Tuning a Nanobody Against a Ferredoxin Domain

The surface that this nanobody covers consists of a short strand, a neighbouring helix and the loops around them, with hydrophobic side chains lying among charged ones. It belongs to a (2Fe-2S) ferredoxin domain-containing protein from Nitrobacteraceae.

Target sequence: MPEKSSKSASPMLVRPRRAAPVLVCRKCLKRSDEGRDVGRALKSELKARRPDGLKPAKLVMTGCFGLCPKRSIVVASGASLQRQEYVLVEDRDQVPRALALLNGERDG

Starting nanobody: QVQLQESGGGLVQPGGSLRLSCAASGLTSSNYSMGWFRQAPGKEREFVAMISSSGDSTDYADSVKGRFTISRDNGKNTVYLQMDSLKPEDTAVYYCAAGALIISGRGLRLGADSWGQGTQVTVSS

Backbone model:
């Protein structure tokens, strides 16, 4: 029988074999046909990206970030939020650039 | 990949005007948000102005508001920076940049991933 360790209630640390999720405002996606198209493009592009040793990131829909842009979709990642930055996606053709920015791929 | 070429820099006296141009080329250049940054000697590169890919949204650094105007002509894939009421402190190398919109603590900004070579603007008597 496995010995049950003392339960001092320390949480477990897990390192999943999947890239960190990308977060998108649910309301932005549902506001328009452009928003839904951006959502489909985000899912498709994330599935196409294969980081070494990791499964593709999941697109996670969130509640409002409190920014409420009229014509763009708010997207974030853990890394971008640590920089206090949100990427605004205006149409599906911007999705590859948006994902690169979330990963910190910029010079300015 | 977008490629950027600036033009229009030069020497001008205080109170004068210049118009910078940035020609973009590439299959998706019309889908880029674009902008201008500048770097004076001994200083960090700083944001000047940005314009969204549609042209509907612009923002400016506080130091240039009311004096500089960014615009774009997507038919020519060109972004312009009209610089009026120039001051010696505007002296810098001005860089065109392309990328995506971001929101940060200072408002709408450009998350740049492509840069031009820079054009010198010198404001002196």
């Amino acid at each position: 029988m496995p010995e049950k360790s003392s339960k001092s209630a320390s949480p477990m640390l897990v390192r999943p074999r999947r890239a960190a999720p990308v977060l998108v405002c649910r309301k932005c996606l549902k506001r328009s046909d452009e928003g839904r198209d951006v959502g489909r493009a985000l899912k498709s592009e994330l599935k196409a990206r294969r980081p070494d040793g990791l499964k593709p990131a999941k697109l996670v829909m969130t509640g409002c970030f409190g920014l409420c842009p009229k014509r763009s979709i708010v997207v974030a990642s853990g890394a971008s939020l640590q920089r206090q930055e949100y990427v605004l996606v205006e149409d599906r053709d911007q999705v590859p650039r948006a994902l690169a920015l979330l990963n910190g791929e910029r010079d300015g | 990949q977008v490629q950027l070429q600036e033009s229009g820099g030069g020497l001008v006296q205080p109170g004068g005007s210049l118009r910078l141009s940035c020609a973009a080329s590439g299959l998706t250049s019309s889908n880029y948000s674009m902008g201008w940054f500048r770097q004076a000697p001994g200083k960090e590169r700083e944001f000047v102005a940005m314009i969204s890919s549609s042209g509907d949204s612009t923002d400016y650094a506080d130091s240039v508001k009311g004096r500089f105007t960014i615009s774009r002509d997507n038919g020519k894939n060109t972004v312009y920076l009209q610089m009026d009421s120039l001051k010696p402190e505007d002296t810098a190398v001005y860089y065109c940049a392309a990328g995506a919109l971001i929101i940060s603590g200072r408002g709408l900004r450009l998350g740049a991933d492509s840069w031009g070579q820079g054009t010198q603007v010198t404001v002196s008597s």

Numbering runs sequentially along each chain and follows no antibody scheme. At the start, the binder's CDR3 loop lies along the target strand Y86 to L88, CDR1 meets the helix at D93, Q94 and R97, and CDR2 reaches R71, E90 and Q94. Both chains have an L101.

All structures and binding effects here are computed, not measured. Each step mutates the template, the best design so far, and only a predicted improvement replaces it.

Problem: Does N31S improve predicted binding to the target?

Solution: Yes, the modelled binding is stronger. In CDR1, N31 rests against target D93 and hydrogen bonds to it. Serine gives up these contacts but keeps the backbone hydrogen bonds to target Q94 and R97, while binder W115 loses touch with target G108. These losses do not explain the gain. N31S joins the template.

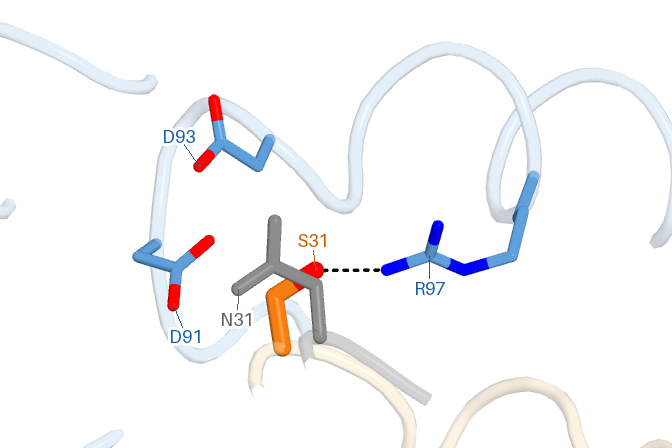
N31S near target D91, D93 and R97, with the old side chain gray, the new one orange and target residues blue. Only one of the repeated predictions is pictured each time, with dashes for its possible hydrogen bonds; the text goes by what most predictions agree on, which may be fewer bonds.

Problem: True or false: S53R makes the nanobody a weaker predicted binder of the target.

Solution: False; its computed binding barely shifts. S53 in CDR2 holds target E90 through backbone and side-chain hydrogen bonds. Arginine keeps the backbone bond and trades the other for packing and a salt bridge with target D91. The trade appears even, and the template keeps serine.

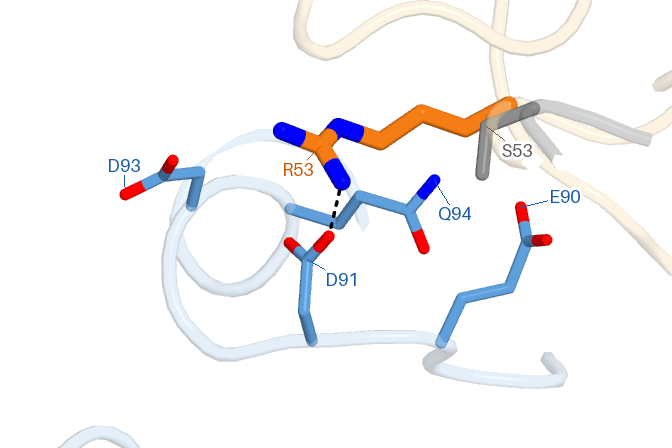
S53R with target E90, D91, D93 and Q94.

Problem: Is predicted binding preserved, improved, or reduced following S104L?

Solution: Greatly reduced, in the prediction. S104 in CDR3 only grazes target Q84 and E85. The leucine variant cannot be placed reliably on the target, so there are no new contacts to read. A bulky, oily side chain may suit this polar edge poorly.

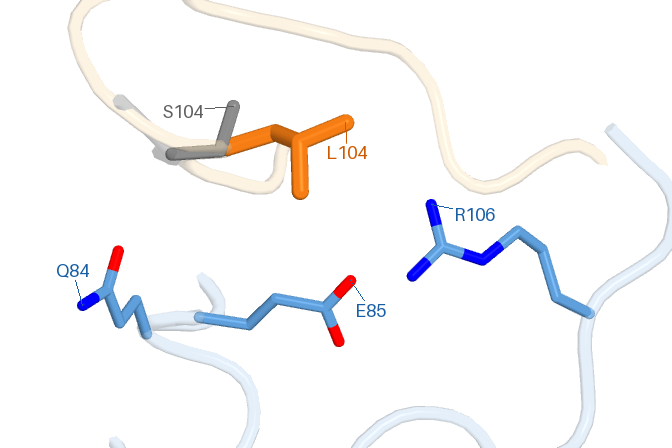
S104L with target Q84, E85 and R106.

Problem: Does A100L+G111A improve modelled binding?

Solution: Yes, and the predicted gain is large. Both original CDR3 residues merely brush target L101. Now binder L100 nestles against Q94, R97, A98 and L101 of the target helix, and binder A111 also leans on target L101. Elsewhere, binder I102 gains contact with target E85, while binder S31 loses its bond to target R97 and binder L101 leaves target E90.

The added carbon probably fills space against the helix and shields hydrophobic surface from water. Neither mutation is tested alone, so the credit belongs to the pair, and both enter the template.

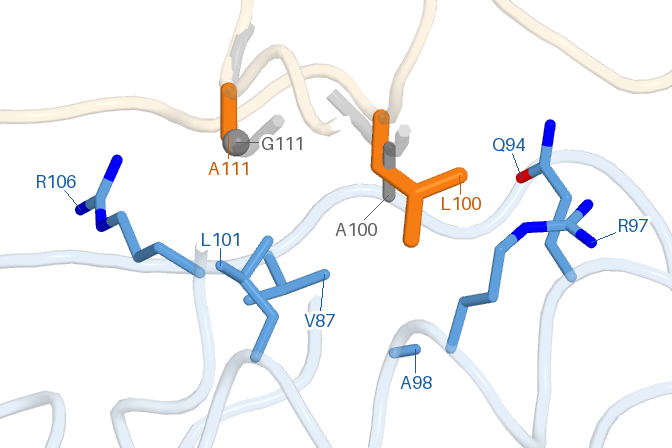
A100L+G111A with target V87, Q94, R97, A98, L101 and R106.

Problem: True or false: S104I is expected to weaken binding.

Solution: True, the nanobody becomes a weaker binder in the model. Isoleucine presses against target E85, which serine scarcely reaches, but a hydrocarbon offers a carboxylate little. With both leucine and isoleucine faring badly, binder position 104 seems to prefer something small or polar.

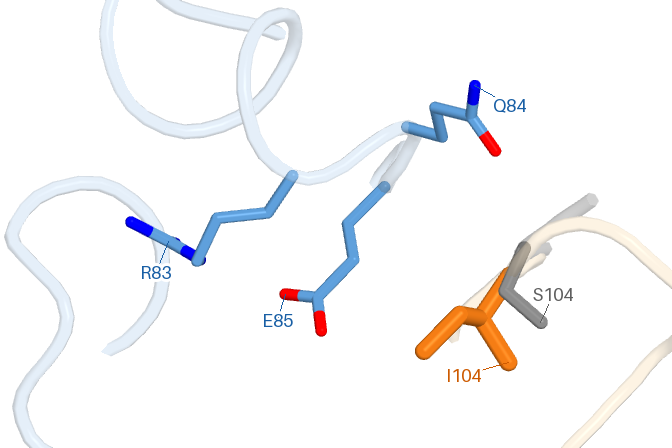
S104I with target R83, Q84 and E85.

Problem: Is computed binding preserved, improved, or reduced following A111V?

Solution: Preserved, as modelled. Valine retains alanine's contact with target L101 and extends to target R106. This CDR3 position apparently has room for a slightly larger side chain but gains nothing clear from it, so A111 stays.

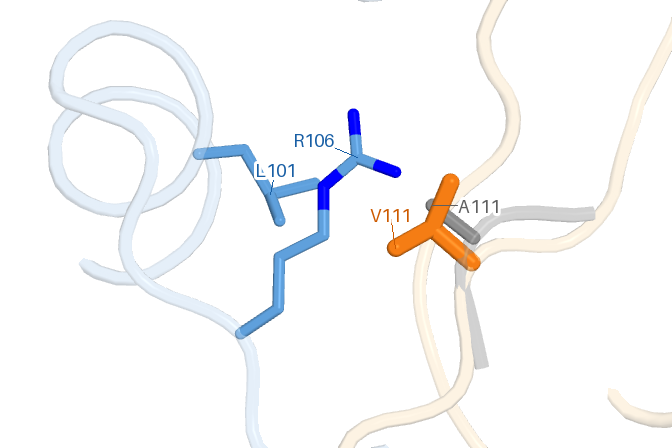
A111V with target L101 and R106.

Problem: Does G105N improve predicted binding?

Solution: No, it is predicted to be roughly neutral. G105 in CDR3 hardly meets target Q84, whereas asparagine hydrogen bonds to it. Both amides could bond to water instead, which may be why pairing them brings so little. The template keeps glycine.

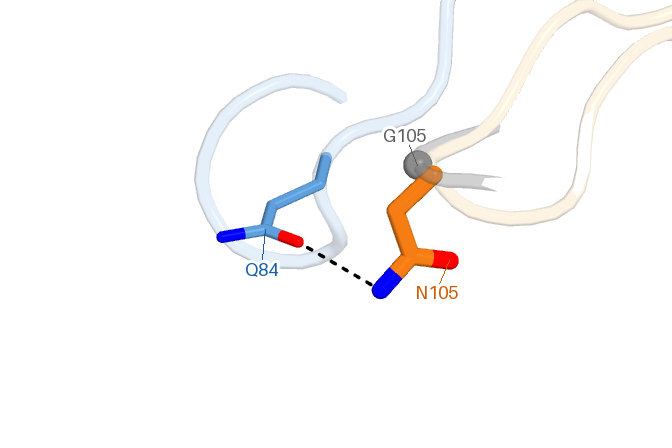
G105N with target Q84.

Problem: True or false: S52E makes the nanobody a weaker binder in the model.

Solution: True, its predicted binding weakens. S52 in CDR2 sits just within reach of target E90, and glutamate finds no lasting partner. Binder S33 loses a hydrogen bond to E90, binder S53 loses its backbone bond to it, and binder D56 no longer lies against target R71. Repulsion between the glutamates plausibly unsettles the whole patch.

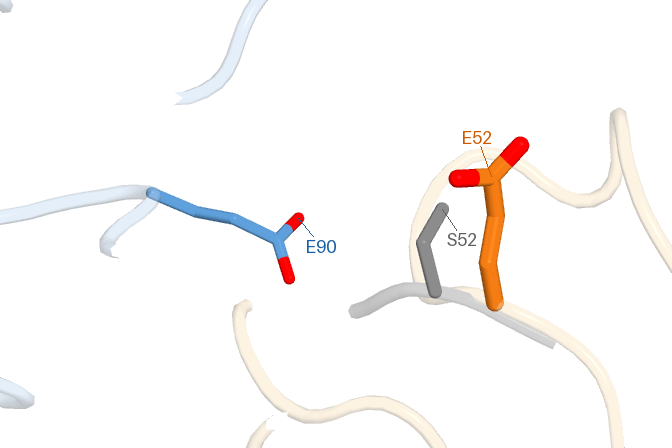
S52E with target E90.

Problem: Is modelled binding preserved, improved, or reduced following Y32F+S53R?

Solution: Preserved, by the calculation. Y32 in CDR1 lies against target R97, while phenylalanine, lacking the hydroxyl, only skims target Q94 and R97. Binder R53 again swaps a hydrogen bond to target E90 for a salt bridge to D91, and rests against both. Since S53R alone is neutral on an earlier template, Y32F probably matters little too. Neither is kept.

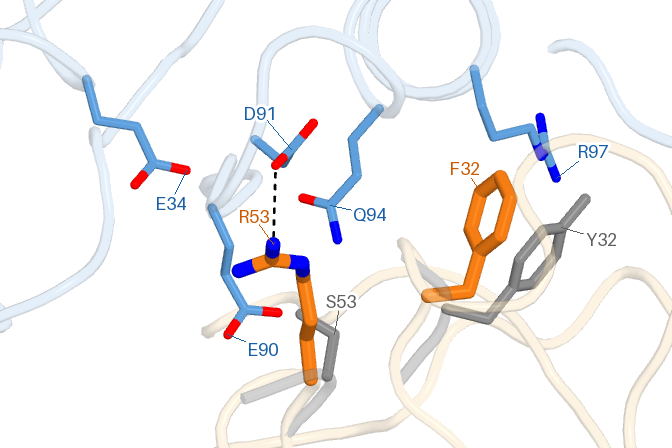
Y32F+S53R with target E34, E90, D91, Q94 and R97.

Problem: Does S54D improve computed binding?

Solution: No, it makes predicted binding worse. S54 in CDR2 has only a glancing contact with target E90. Aspartate forms a salt bridge with target R71, but binder D56 loses its packing against that arginine. The new acid may compete with D56 while also bringing negative charge close to target E90.

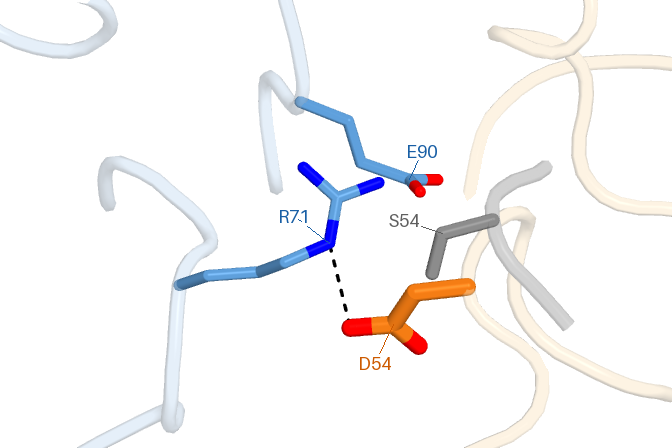
S54D with target R71 and E90.

Problem: True or false: S33P is predicted to weaken binding.

Solution: False, the nanobody becomes a stronger binder in the model. S33 in CDR1 hydrogen bonds to target E90, whereas proline only lightly touches target E90 and Q94. Binder L101 regains its packing against E90, and binder S31 loses its backbone bond to target Q94. Proline restricts the backbone and may steady a useful loop shape, though the contacts cannot establish that. S33P joins the template.

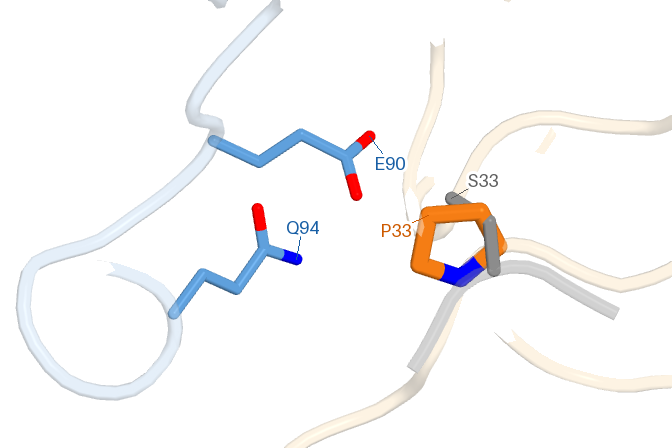
S33P with target E90 and Q94.

Problem: Is predicted binding preserved, improved, or reduced following S53R, now that the template carries P33?

Solution: Reduced, according to the model. Arginine once more bridges to target D91 at the cost of serine's side-chain bond to target E90. Binder S31 recovers its bond to target Q94 and binder D113 settles against target R97, but binder L101 slips off E90. A mutation that is neutral on earlier templates is costly here, perhaps because the proline leaves the loops less freedom to adjust.

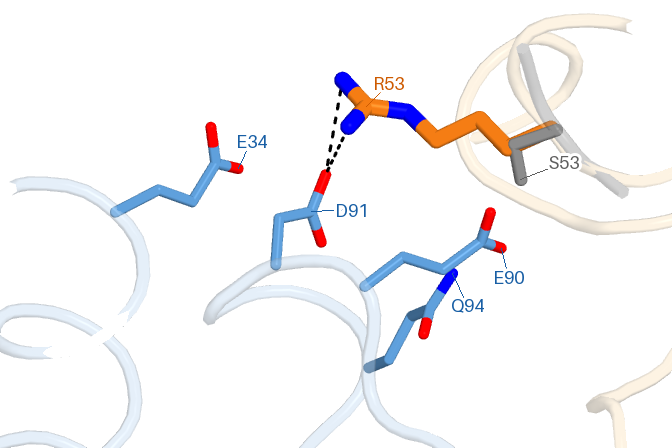
S53R with target E34, E90, D91 and Q94.

Problem: Does S30R+D113K improve modelled binding?

Solution: No, binding is expected to worsen. In CDR1, R30 turns serine's faint contacts with target D91 and D93 into salt bridges. In CDR3, D113 has a salt bridge with target R97, and lysine instead lays a like charge against it.

Binder R109 gains salt bridges to target E85 and D107, and binder A112 a backbone bond to target G108, but binder L101 and I102 lose their packing against target E90 and V87, respectively. The losses seem to outweigh the new bridges, although this step cannot divide the blame between the mutations.

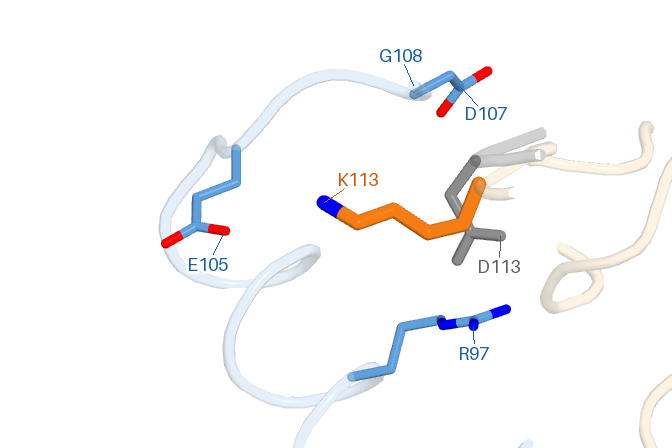
D113K with target R97, E105, D107 and G108.

Problem: True or false: I103G makes the nanobody a weaker predicted binder.

Solution: True, its computed binding falls. I103 in CDR3 fits against target L67 and L88 and pairs backbone to backbone with target Y86. Glycine keeps only the backbone bond. Binder R109 gains a salt bridge to target E85, and binder L101 loses contact with target E90. The missing hydrophobic side chain is the likely cost, possibly along with a floppier loop.

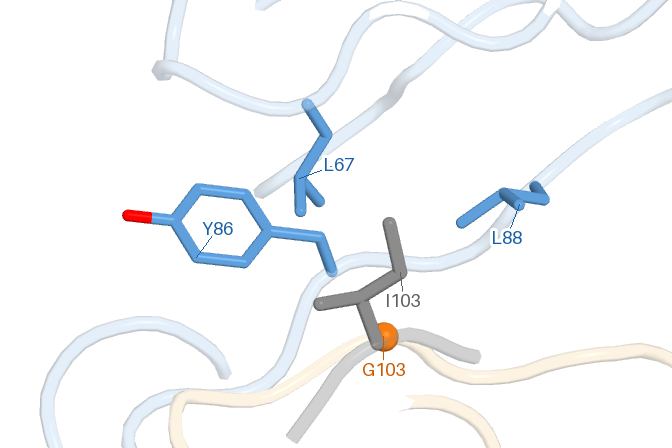
I103G with target L67, Y86 and L88.

Problem: Is computed binding preserved, improved, or reduced following G99D?

Solution: Sharply reduced, in the prediction. G99 in CDR3 makes a backbone hydrogen bond to target R97. An acid beside that arginine looks attractive, yet the variant yields no trustworthy bound arrangement. There may be no room for a side chain, or the loop may need a backbone shape that glycine adopts most easily.

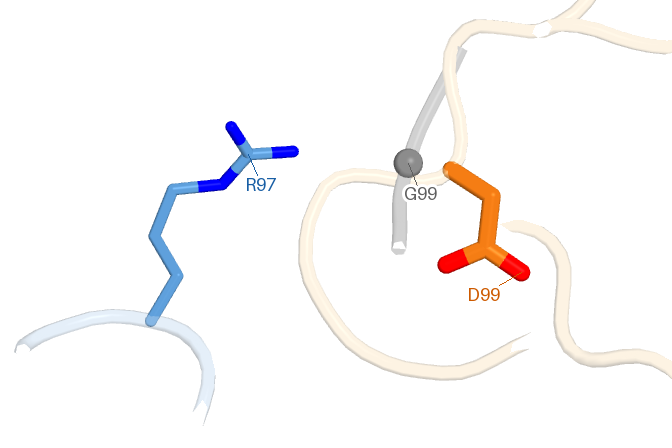
G99D laid onto the template's pose, with target R97.

Problem: Does L100R improve predicted binding?

Solution: No, it makes modelled binding far worse. Binder L100 sits among target Q94, R97, A98 and L101, and with arginine the nanobody has no dependable placement. The mutation would presumably push a positive charge into a largely nonpolar contact, right beside target R97.

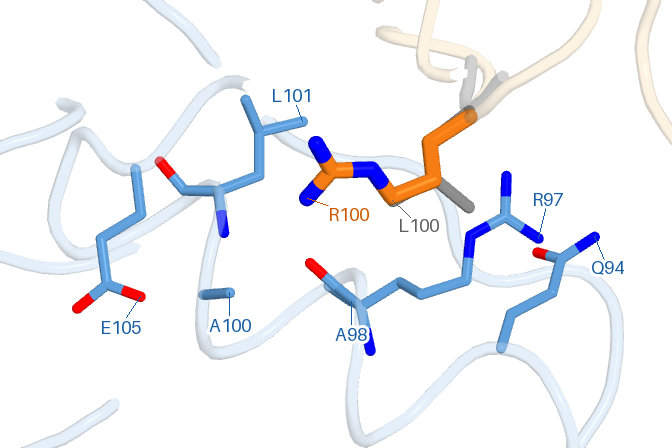
L100R laid onto the template's pose, with target Q94, R97, A98, A100, L101 and E105.

Problem: True or false: D113K alone is expected to weaken binding.

Solution: True, predicted binding becomes weaker. The salt bridge to target R97 disappears, and lysine finds no stable contact. Binder R109 bridges to target E85 but nears the like-charged target R106, and binder A112 gains a backbone bond to target D107. Binder L101 and I102 again part from target E90 and V87. The charge reversal is thus harmful without S30R and could account for that pair's result.

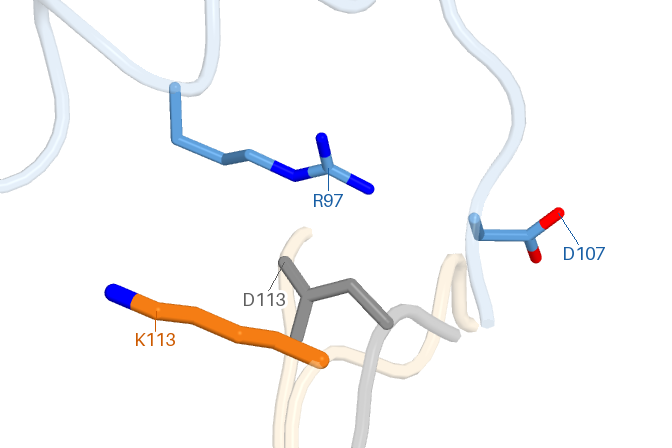
D113K with target R97 and D107.

The best design overall carries N31S+S33P+A100L+G111A. It is predicted to bind far better than the starting nanobody, with a well-defined modelled interface.

Final sequence: QVQLQESGGGLVQPGGSLRLSCAASGLTSSSYPMGWFRQAPGKEREFVAMISSSGDSTDYADSVKGRFTISRDNGKNTVYLQMDSLKPEDTAVYYCAAGLLIISGRGLRLAADSWGQGTQVTVSS

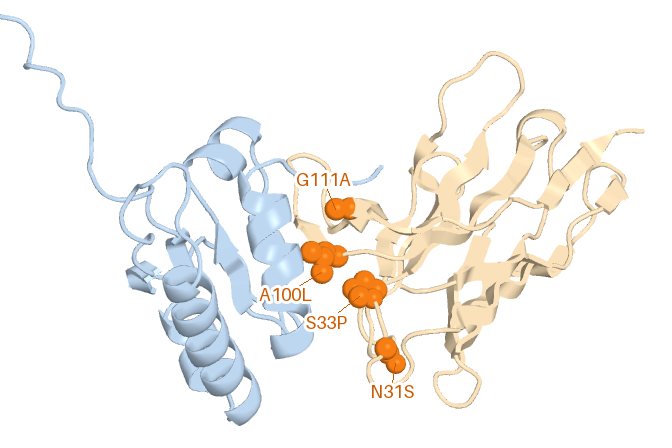
The final complex, with the target pale blue, the binder pale orange and the side chains changed by N31S+S33P+A100L+G111A as orange spheres.

Against this target, the predictions favor a hydrophobic CDR3 that covers both strand and helix. Binder L101 and I103 pair their backbones with target L88 and Y86, binder I102 covers target E85 and V87, and position 103 benefits from a substantial nonpolar side chain against target L67 and L88. On the helix side, the favored binder combination is leucine at 100 with alanine or valine at 111, plus glycine at 99 and aspartate at 113 to engage target R97, against which binder Y32 also rests.

Around this core, the predictions favor serine at binder position 31, proline at 33, serine at 53 to hydrogen bond with target E90, and an undisturbed pairing of binder D56 with target R71. They argue against acids at binder positions 52, 54 and 99, positive charge at 100 and 113, bulky hydrophobic residues at 104, and arginine at 53 once P33 is present. An added salt bridge or hydrogen bond at the rim brings no predicted gain in these steps, so each is best weighed against the contacts it displaces.